Engineer: A histidine sits on a strand in the target's site, with a second histidine on a nearby loop and hydrophobic side chains around it. The protein is a PTS sugar transporter subunit IIA from Bacillota, possibly just one domain, and the binder is an antibody Fv.

The target sequence is: VVAPFDGTIVTLFPTTHALGLISDNGTELLIHIGIDTVQLEGEGFEAFVKQGDRVKKGQTLVTFDLEGIKKAGFSTQIPIVVTNTADYLDIL

The starting design is: VH: EVQLVESGGGLVQPGGSLRLSCAASGFTFPLYDIHWVRQAPGKGLEWVAYIWPIFGDTYYADSVKGRFTISADTSKNTAYLQMNSLRAEDTAVYYCARVNVVSEPPTWGMDYWGQGTLVTVSS VL: DIQMTQSPSSLSASVGDRVTITCRASQSVDDYLAWYQQKPGKAPKLLIYSASSLQSGVPSRFSGSRSGTDFTLTISSLQPEDFATYYCQQNYRSPYTFGQGTKVEIK

Co-folded model of the target and the binder:
Amino acid sequence: VVAPFDGTIVTLFPTTHALGLISDNGTELLIHIGIDTVQLEGEGFEAFVKQGDRVKKGQTLVTFDLEGIKKAGFSTQIPIVVTNTADYLDIL
Amino acid sequence: EVQLVESGGGLVQPGGSLRLSCAASGFTFPLYDIHWVRQAPGKGLEWVAYIWPIFGDTYYADSVKGRFTISADTSKNTAYLQMNSLRAEDTAVYYCARVNVVSEPPTWGMDYWGQGTLVTVSS
Amino acid sequence: DIQMTQSPSSLSASVGDRVTITCRASQSVDDYLAWYQQKPGKAPKLLIYSASSLQSGVPSRFSGSRSGTDFTLTISSLQPEDFATYYCQQNYRSPYTFGQGTKVEIK
Repeated sequence: VVAPFDGTIVTLFPTTHALGLISDNGTELLIHIGIDTVQLEGEGFEAFVKQGDRVKKGQTLVTFDLEGIKKAGFSTQIPIVVTNTADYLDIL
Repeated sequence: EVQLVESGGGLVQPGGSLRLSCAASGFTFPLYDIHWVRQAPGKGLEWVAYIWPIFGDTYYADSVKGRFTISADTSKNTAYLQMNSLRAEDTAVYYCARVNVVSEPPTWGMDYWGQGTLVTVSS
Repeated sequence: DIQMTQSPSSLSASVGDRVTITCRASQSVDDYLAWYQQKPGKAPKLLIYSASSLQSGVPSRFSGSRSGTDFTLTISSLQPEDFATYYCQQNYRSPYTFGQGTKVEIK
């Protein structure tokens, strides 16, 4: 998962399966990696950023073990929500 | 004003069912975790379950897994705890609480609690 | 599951005393630890989040600290309104377990 814009990391879940960003222009996003992947309790996820970090568009934020998630029986879809407009996006 | 109000507690026989409600106001309900915590009479706090309504994430304590179901209706800003196959050890005051996972910075703590609703499971 | 072992189970102290309560995690929880105060017949109230950060509206006599998996809540000068039961809770991994509580009684 890479940064979709220049901005700041607002929240990073300790399980690393979800994070939130705010762009320099004020767009707020929540990114959720997979469906029900909180059940993995962080296994297969690796963070390259911390809460409060400045990021640039294209910068790597989190990596995840795609095959491990599939083998554990979870979807690899990545829901994205724009929180200051309540819009939903689904990215594979 | 952030506010949480539990309802639906009462007396129920072992093996019975009960649904608790947690009505929320004063914040953007789908973005925050809603947790249920219970306290048996004279005992400490026990974490029960949570839901993150925007993504549907849920998790249950082993003591209730398979018997309790947490859900949310975002159109009503309300979380629910459906309790089935109730046992005497489920007797407690049930609190709902909000967890800040999204504010700047997130606290991860239960920053607002309801007043609690009593569930009594007795023959 | 991460167990939270809280000590002491109860204590008595005088107004003005420095009080410390400890909480030990069975494994690392980083700084994902909260402290709560509960008075009889009331819901718990958040005091400390992220191990050491003071919740808004909480008096500055309350503080939290961490050393590895050991966490401490300190009340620098105990007041009559601090008579309550105190709980720690880890927020690192589900299930988000509480300590068993510490009852603070004023002499």

How should I read the results?

Analyst: Every structure and outcome here is a computed prediction, untested by experiment. H: and L: mark the antibody's heavy and light chains, each numbered sequentially. Residues without a prefix belong to the target, including those histidines, H32 and H17.

Engineer: The first trial is H:F55→M, in CDR-H2. How does it fare?

Analyst: It ranks far worse, so the starting design remains the running best. The phenylalanine rests against L30, H32, P79 and V81, whereas the methionine variant cannot be placed reliably on the target. Methionine is hydrophobic too, which suggests that this patch needs the breadth and rigidity of a ring.

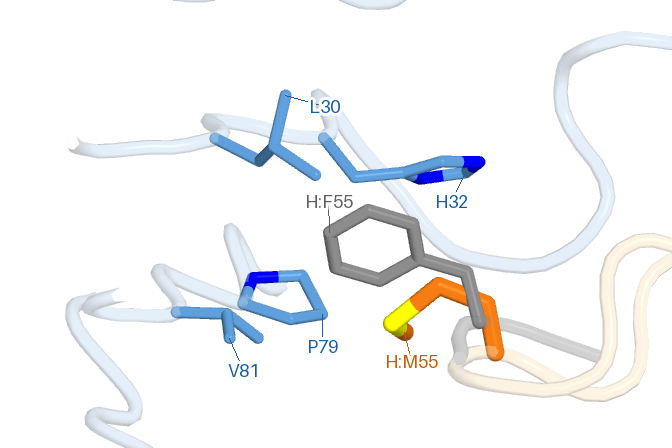
H:F55→M laid onto the earlier pose near L30, H32, P79 and V81, with the old side chain gray, the new one orange and target residues blue. These views use one predicted model apiece and draw its polar contacts as dashes; the discussion ignores those that don't recur across predictions.

Engineer: What about H:D33→E, in CDR-H1?

Analyst: That is a better predicted binder and becomes the running best. The aspartate has no consistent contact with the target, while the glutamate, one methylene longer, just grazes F13. So faint a contact does not really explain the gain.

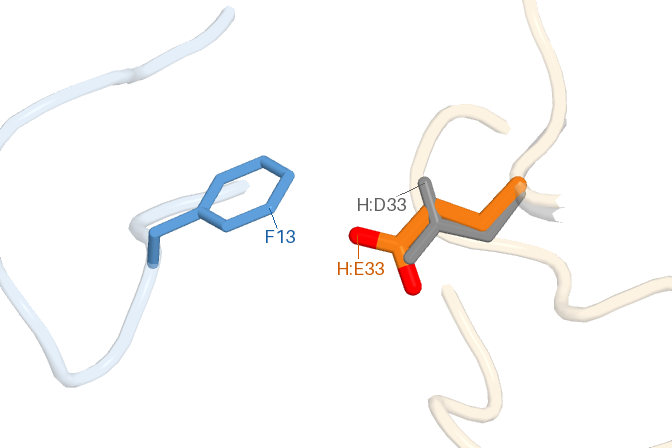
H:D33→E beside target F13.

Engineer: With that glutamate in place, what does H:F55→E do?

Analyst: It is predicted to be very harmful and is dropped. The ring's contacts with L30, H32, P79 and V81 give way to an uncertain binding mode. Burying a carboxylate on this largely nonpolar patch would probably cost hydration with little in return.

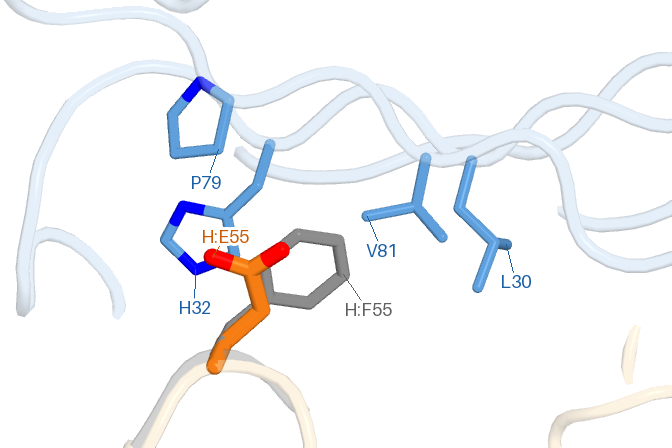
H:F55→E laid onto the earlier pose near L30, H32, P79 and V81.

Engineer: And H:Y50→D + H:D57→G, both in CDR-H2?

Analyst: The pair badly underperforms in silico, leaving the running best unchanged. H:Y50 only brushes V38, but H:D57 hydrogen-bonds to H17 and H32 and leans against H32 and V38. The variant has no dependable placement. Losing the histidine bonds is a plausible cause, though this trial cannot separate the two mutations.

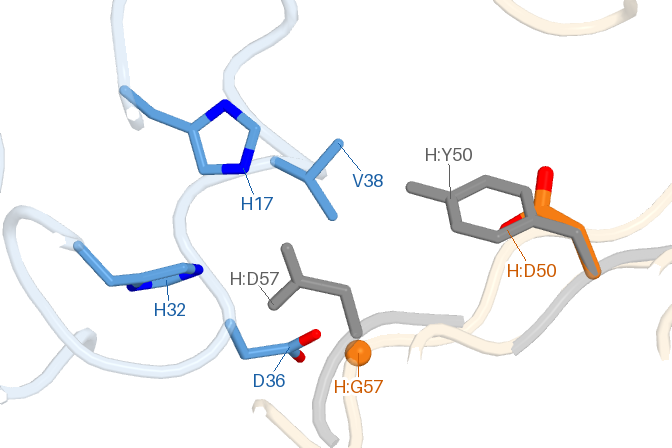
H:Y50→D + H:D57→G laid onto the earlier pose near H17, H32, D36 and V38.

Engineer: How does H:L31→F + H:P106→I compare?

Analyst: It ranks better, and both mutations carry forward. In CDR-H1, the leucine meets T83, and the larger phenylalanine reaches V81 as well. In CDR-H3, the proline lies against T11 and Q51, while the isoleucine keeps T11 and trades Q51 for V10. Each gains a valine neighbour, so better hydrophobic coverage is a reasonable inference, but neither can take the credit alone.

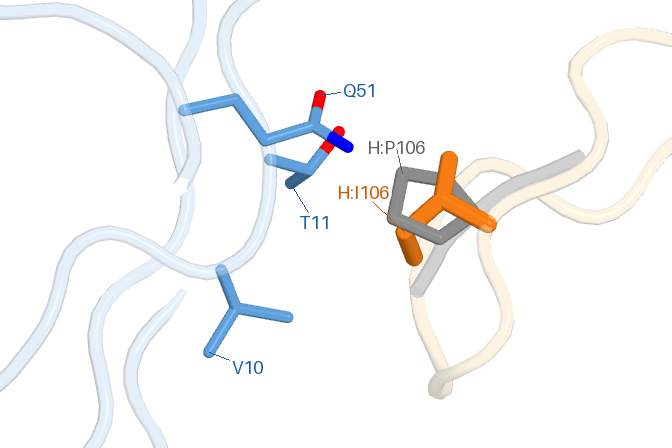
H:P106→I with target V10, T11 and Q51.

Engineer: What happens with H:F55→L + L:Y92→S?

Analyst: This is a much poorer predicted binder, and neither mutation is kept. It removes the ring covering L30, H32, P79 and V81, along with the CDR-L3 tyrosine that rests on P14, and the resulting complex is too uncertain to interpret. Leucine may fall short as methionine does, but the serine could also contribute.

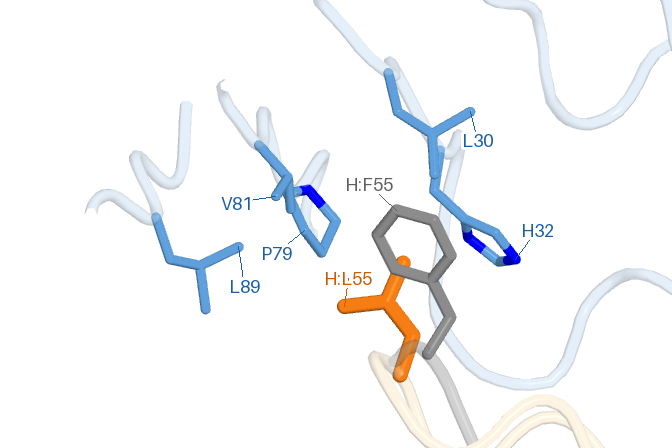
H:F55→L with target L30, H32, P79 and V81.

Engineer: And L:Y32→N, in CDR-L1?

Analyst: It ranks worse, so the tyrosine stays. Its ring sits against P14, which the shorter asparagine hardly reaches. Elsewhere, H:V102 picks up T83, but H:V101 loses its backbone hydrogen bond to T11. Aromatic faces pair well with proline, and removing this one may let the neighbouring CDR-H3 shift.

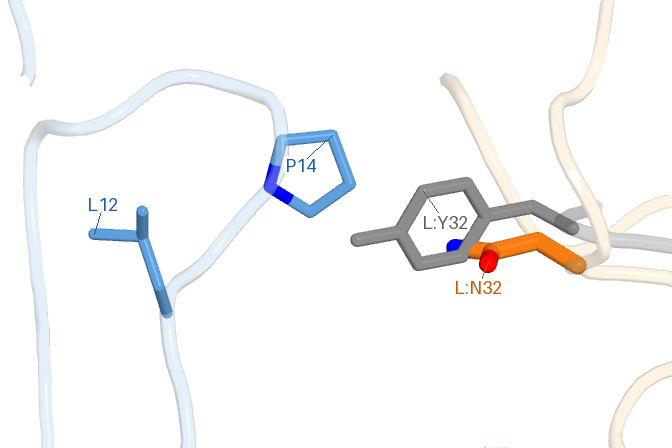
L:Y32→N with target L12 and P14.

Engineer: What is the result for H:D57→S + L:Y92→L?

Analyst: The combination is predicted to be strongly harmful and is set aside. The aspartate's bonds to H17 and H32 and the tyrosine's contact with P14 are both at stake, and no trustworthy arrangement emerges. Serine can hydrogen-bond, but it is shorter and uncharged, so it may be unable to span the histidines. The leucine's share is unknown.

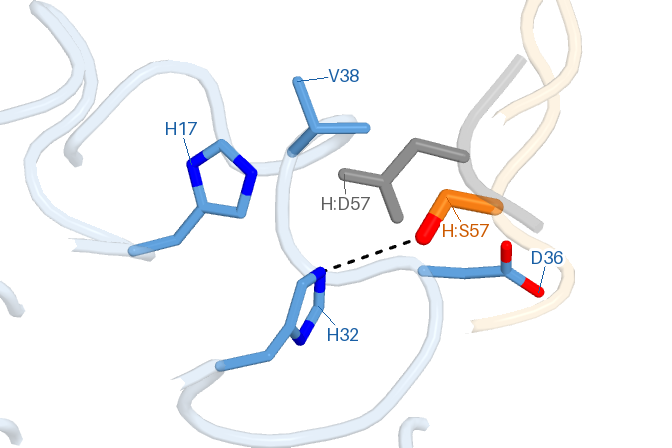
H:D57→S with target H17, H32, D36 and V38.

Engineer: What does H:W108→D do in CDR-H3?

Analyst: It underperforms the running best in silico and is discarded. Tryptophan spreads across L12, F13 and P14, whereas aspartate only skims Q51. L:Y32 gains a hydrogen bond to the L12 backbone and H:V102 reaches T83, but the H:V101 backbone bond to T11 disappears. The new contacts apparently cannot replace a broad ring on this hydrophobic loop.

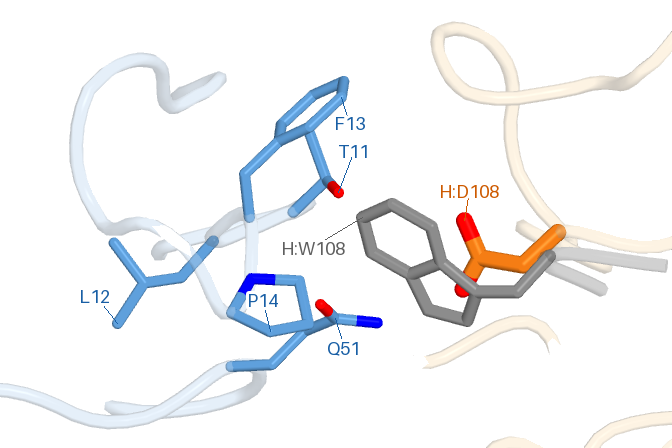
H:W108→D with target T11, L12, F13, P14 and Q51.

Engineer: How about H:I54→V + H:Y59→R, in CDR-H2?

Analyst: Together they outperform the running best in silico and take its place. Valine keeps the isoleucine's contact with V81. The tyrosine lies along Q39 and E41 and hydrogen-bonds to E41; arginine instead forms a salt bridge with E41, hydrogen-bonds to Q39 and rests against V38 and E41. H:V102 also gains T83. A long, positive side chain suits this polar, acidic edge, though the trial does not isolate it from the valine.

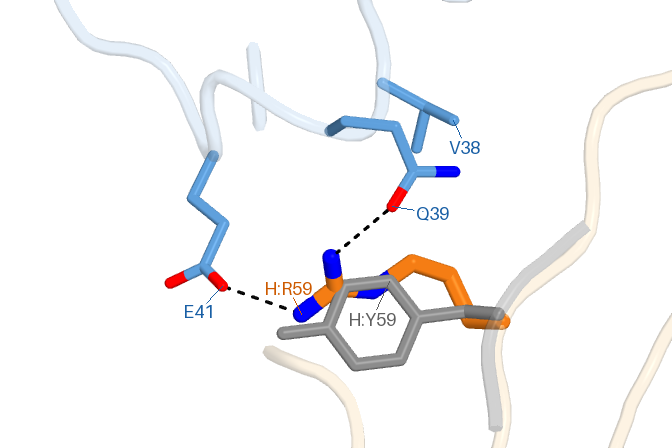
H:Y59→R with target V38, Q39 and E41.

Engineer: What comes of H:F31→L + H:R59→Y?

Analyst: Restoring these two starting residues ranks worse, so phenylalanine and arginine remain. Leucine keeps T83 but gives up V81. Tyrosine hydrogen-bonds to E41, but lacks the salt bridge, the bond to Q39 and the V38 contact. H:I106 moves from V10 to Q51, H:E104 also leaves V10, and H:V102 leaves T83. This supports keeping the pair, without showing which matters more.

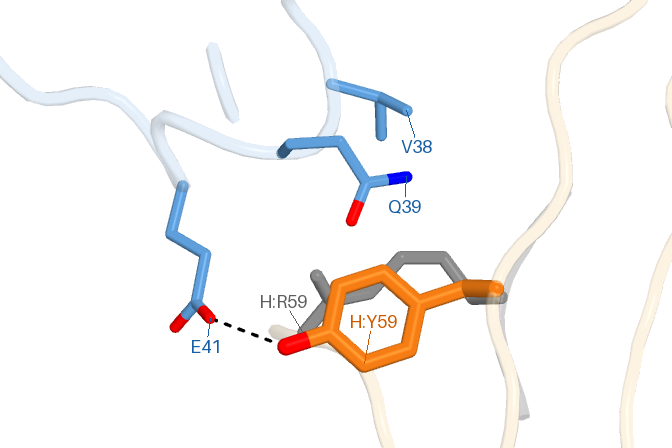
H:R59→Y with target V38, Q39 and E41.

Engineer: And H:D57→Y + H:R59→H?

Analyst: That makes a far poorer predicted binder, and the running best stands. The aspartate that links H17 and H32 and the arginine that pairs with E41 go together, and the binding mode becomes unclear. Tyrosine may be too bulky beside the histidines, while histidine is shorter than arginine and mostly neutral. Either could be responsible.

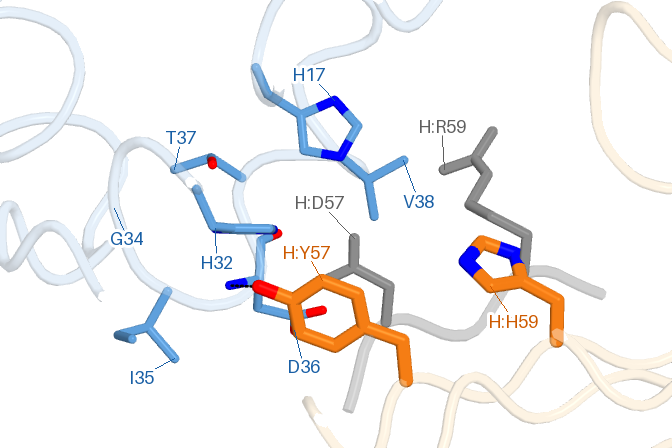
H:D57→Y + H:R59→H near target H17, H32, D36 and V38.

Engineer: How does H:W52→M + H:D57→S fare?

Analyst: It ranks far below the running best and is not retained. The CDR-H2 tryptophan covers F13, A18, L30 and H32, right beside the aspartate's bonds to the histidines. With both replaced, the antibody has no convincing position on the target. The ring looks important from its contacts, but its separate contribution is untested.

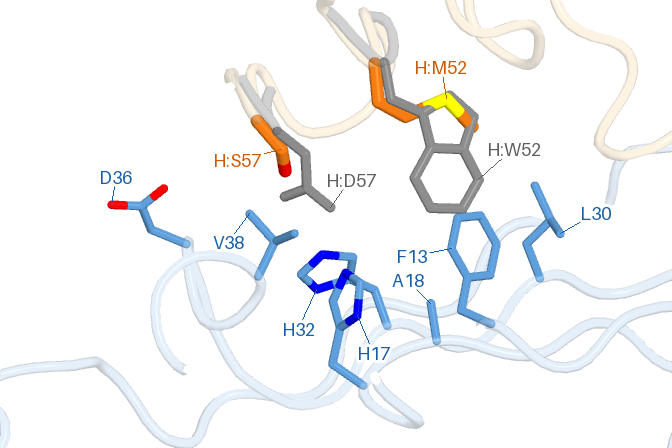
H:W52→M + H:D57→S laid onto the earlier pose near F13, H17, A18, L30 and H32.

Engineer: What about H:D57→G alone?

Analyst: It is predicted to be severely harmful, so the aspartate stays. Glycine has no side chain to bond with H17 and H32 or to meet V38, and the complex is again unresolved. It may also loosen the loop. Here the change at this position is enough by itself to cause a large drop.

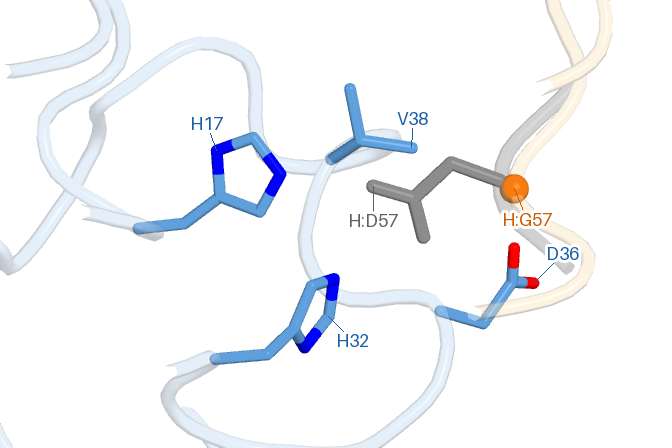
H:D57→G laid onto the earlier pose near H17, H32, D36 and V38.

Engineer: And H:D57→K?

Analyst: Lysine also underperforms by a wide margin in silico and is dropped. The aspartate sits close to the like-charged D36, so reversing its charge might seem attractive, yet the variant yields no reliable complex. Lysine cannot accept hydrogen bonds as a carboxylate does. The likely reading is that satisfying H17 and H32 outweighs any repulsion from D36.

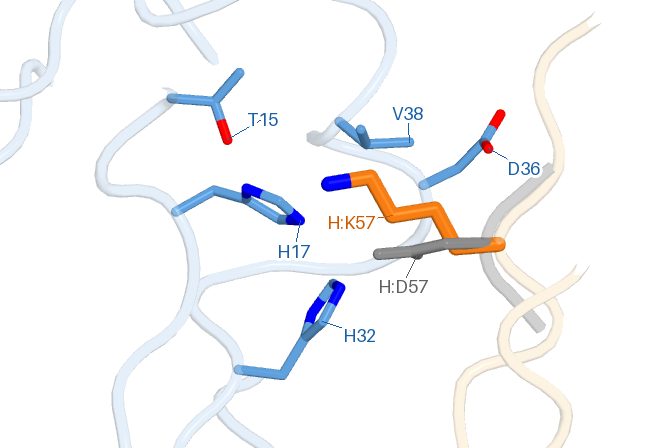
H:D57→K laid onto the earlier pose near T15, H17, H32, D36 and V38.

Engineer: Which design comes out best overall?

Analyst: The one carrying H:L31→F + H:D33→E + H:I54→V + H:Y59→R + H:P106→I. It ranks far better than the start, and its interface is predicted with confidence.

Its sequence is: VH: EVQLVESGGGLVQPGGSLRLSCAASGFTFPFYEIHWVRQAPGKGLEWVAYIWPVFGDTRYADSVKGRFTISADTSKNTAYLQMNSLRAEDTAVYYCARVNVVSEPITWGMDYWGQGTLVTVSS VL: DIQMTQSPSSLSASVGDRVTITCRASQSVDDYLAWYQQKPGKAPKLLIYSASSLQSGVPSRFSGSRSGTDFTLTISSLQPEDFATYYCQQNYRSPYTFGQGTKVEIK

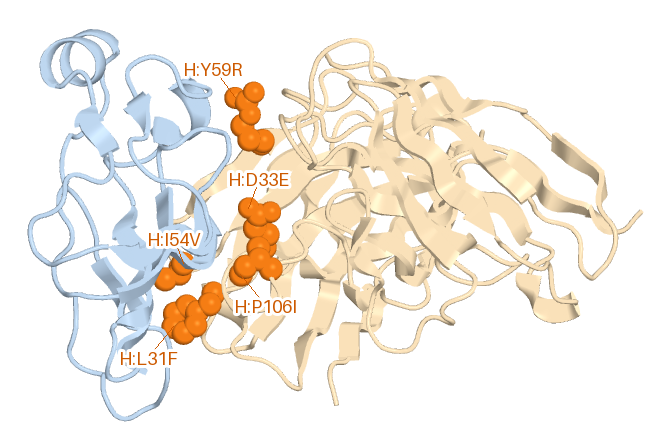
The whole final complex, with the target pale blue, the binder pale orange and side chains that differ from the start as orange spheres.

Engineer: So what does this target want from a binder?

Analyst: The predictions favor a short acidic side chain at H:D57, bonding to H17 and H32, next to an aromatic ring at H:F55 over L30, H32, P79 and V81. They also favor large rings on the L12 to P14 loop, from H:W108 and L:Y32. H:W52 and L:Y92 add aromatic cover, although they are only ever changed alongside other mutations.

Around that core, the favored design has hydrophobic side chains at H:F31 and H:I106, reaching V81 and V10, and a positive one at H:R59 facing Q39 and E41, all supported by paired changes. Glutamate is preferred to aspartate at H:E33, for unclear reasons. The predictions argue against swapping the central rings for flexible or small polar side chains, putting acids on the hydrophobic patches, or giving up H:D57 just because D36 is nearby.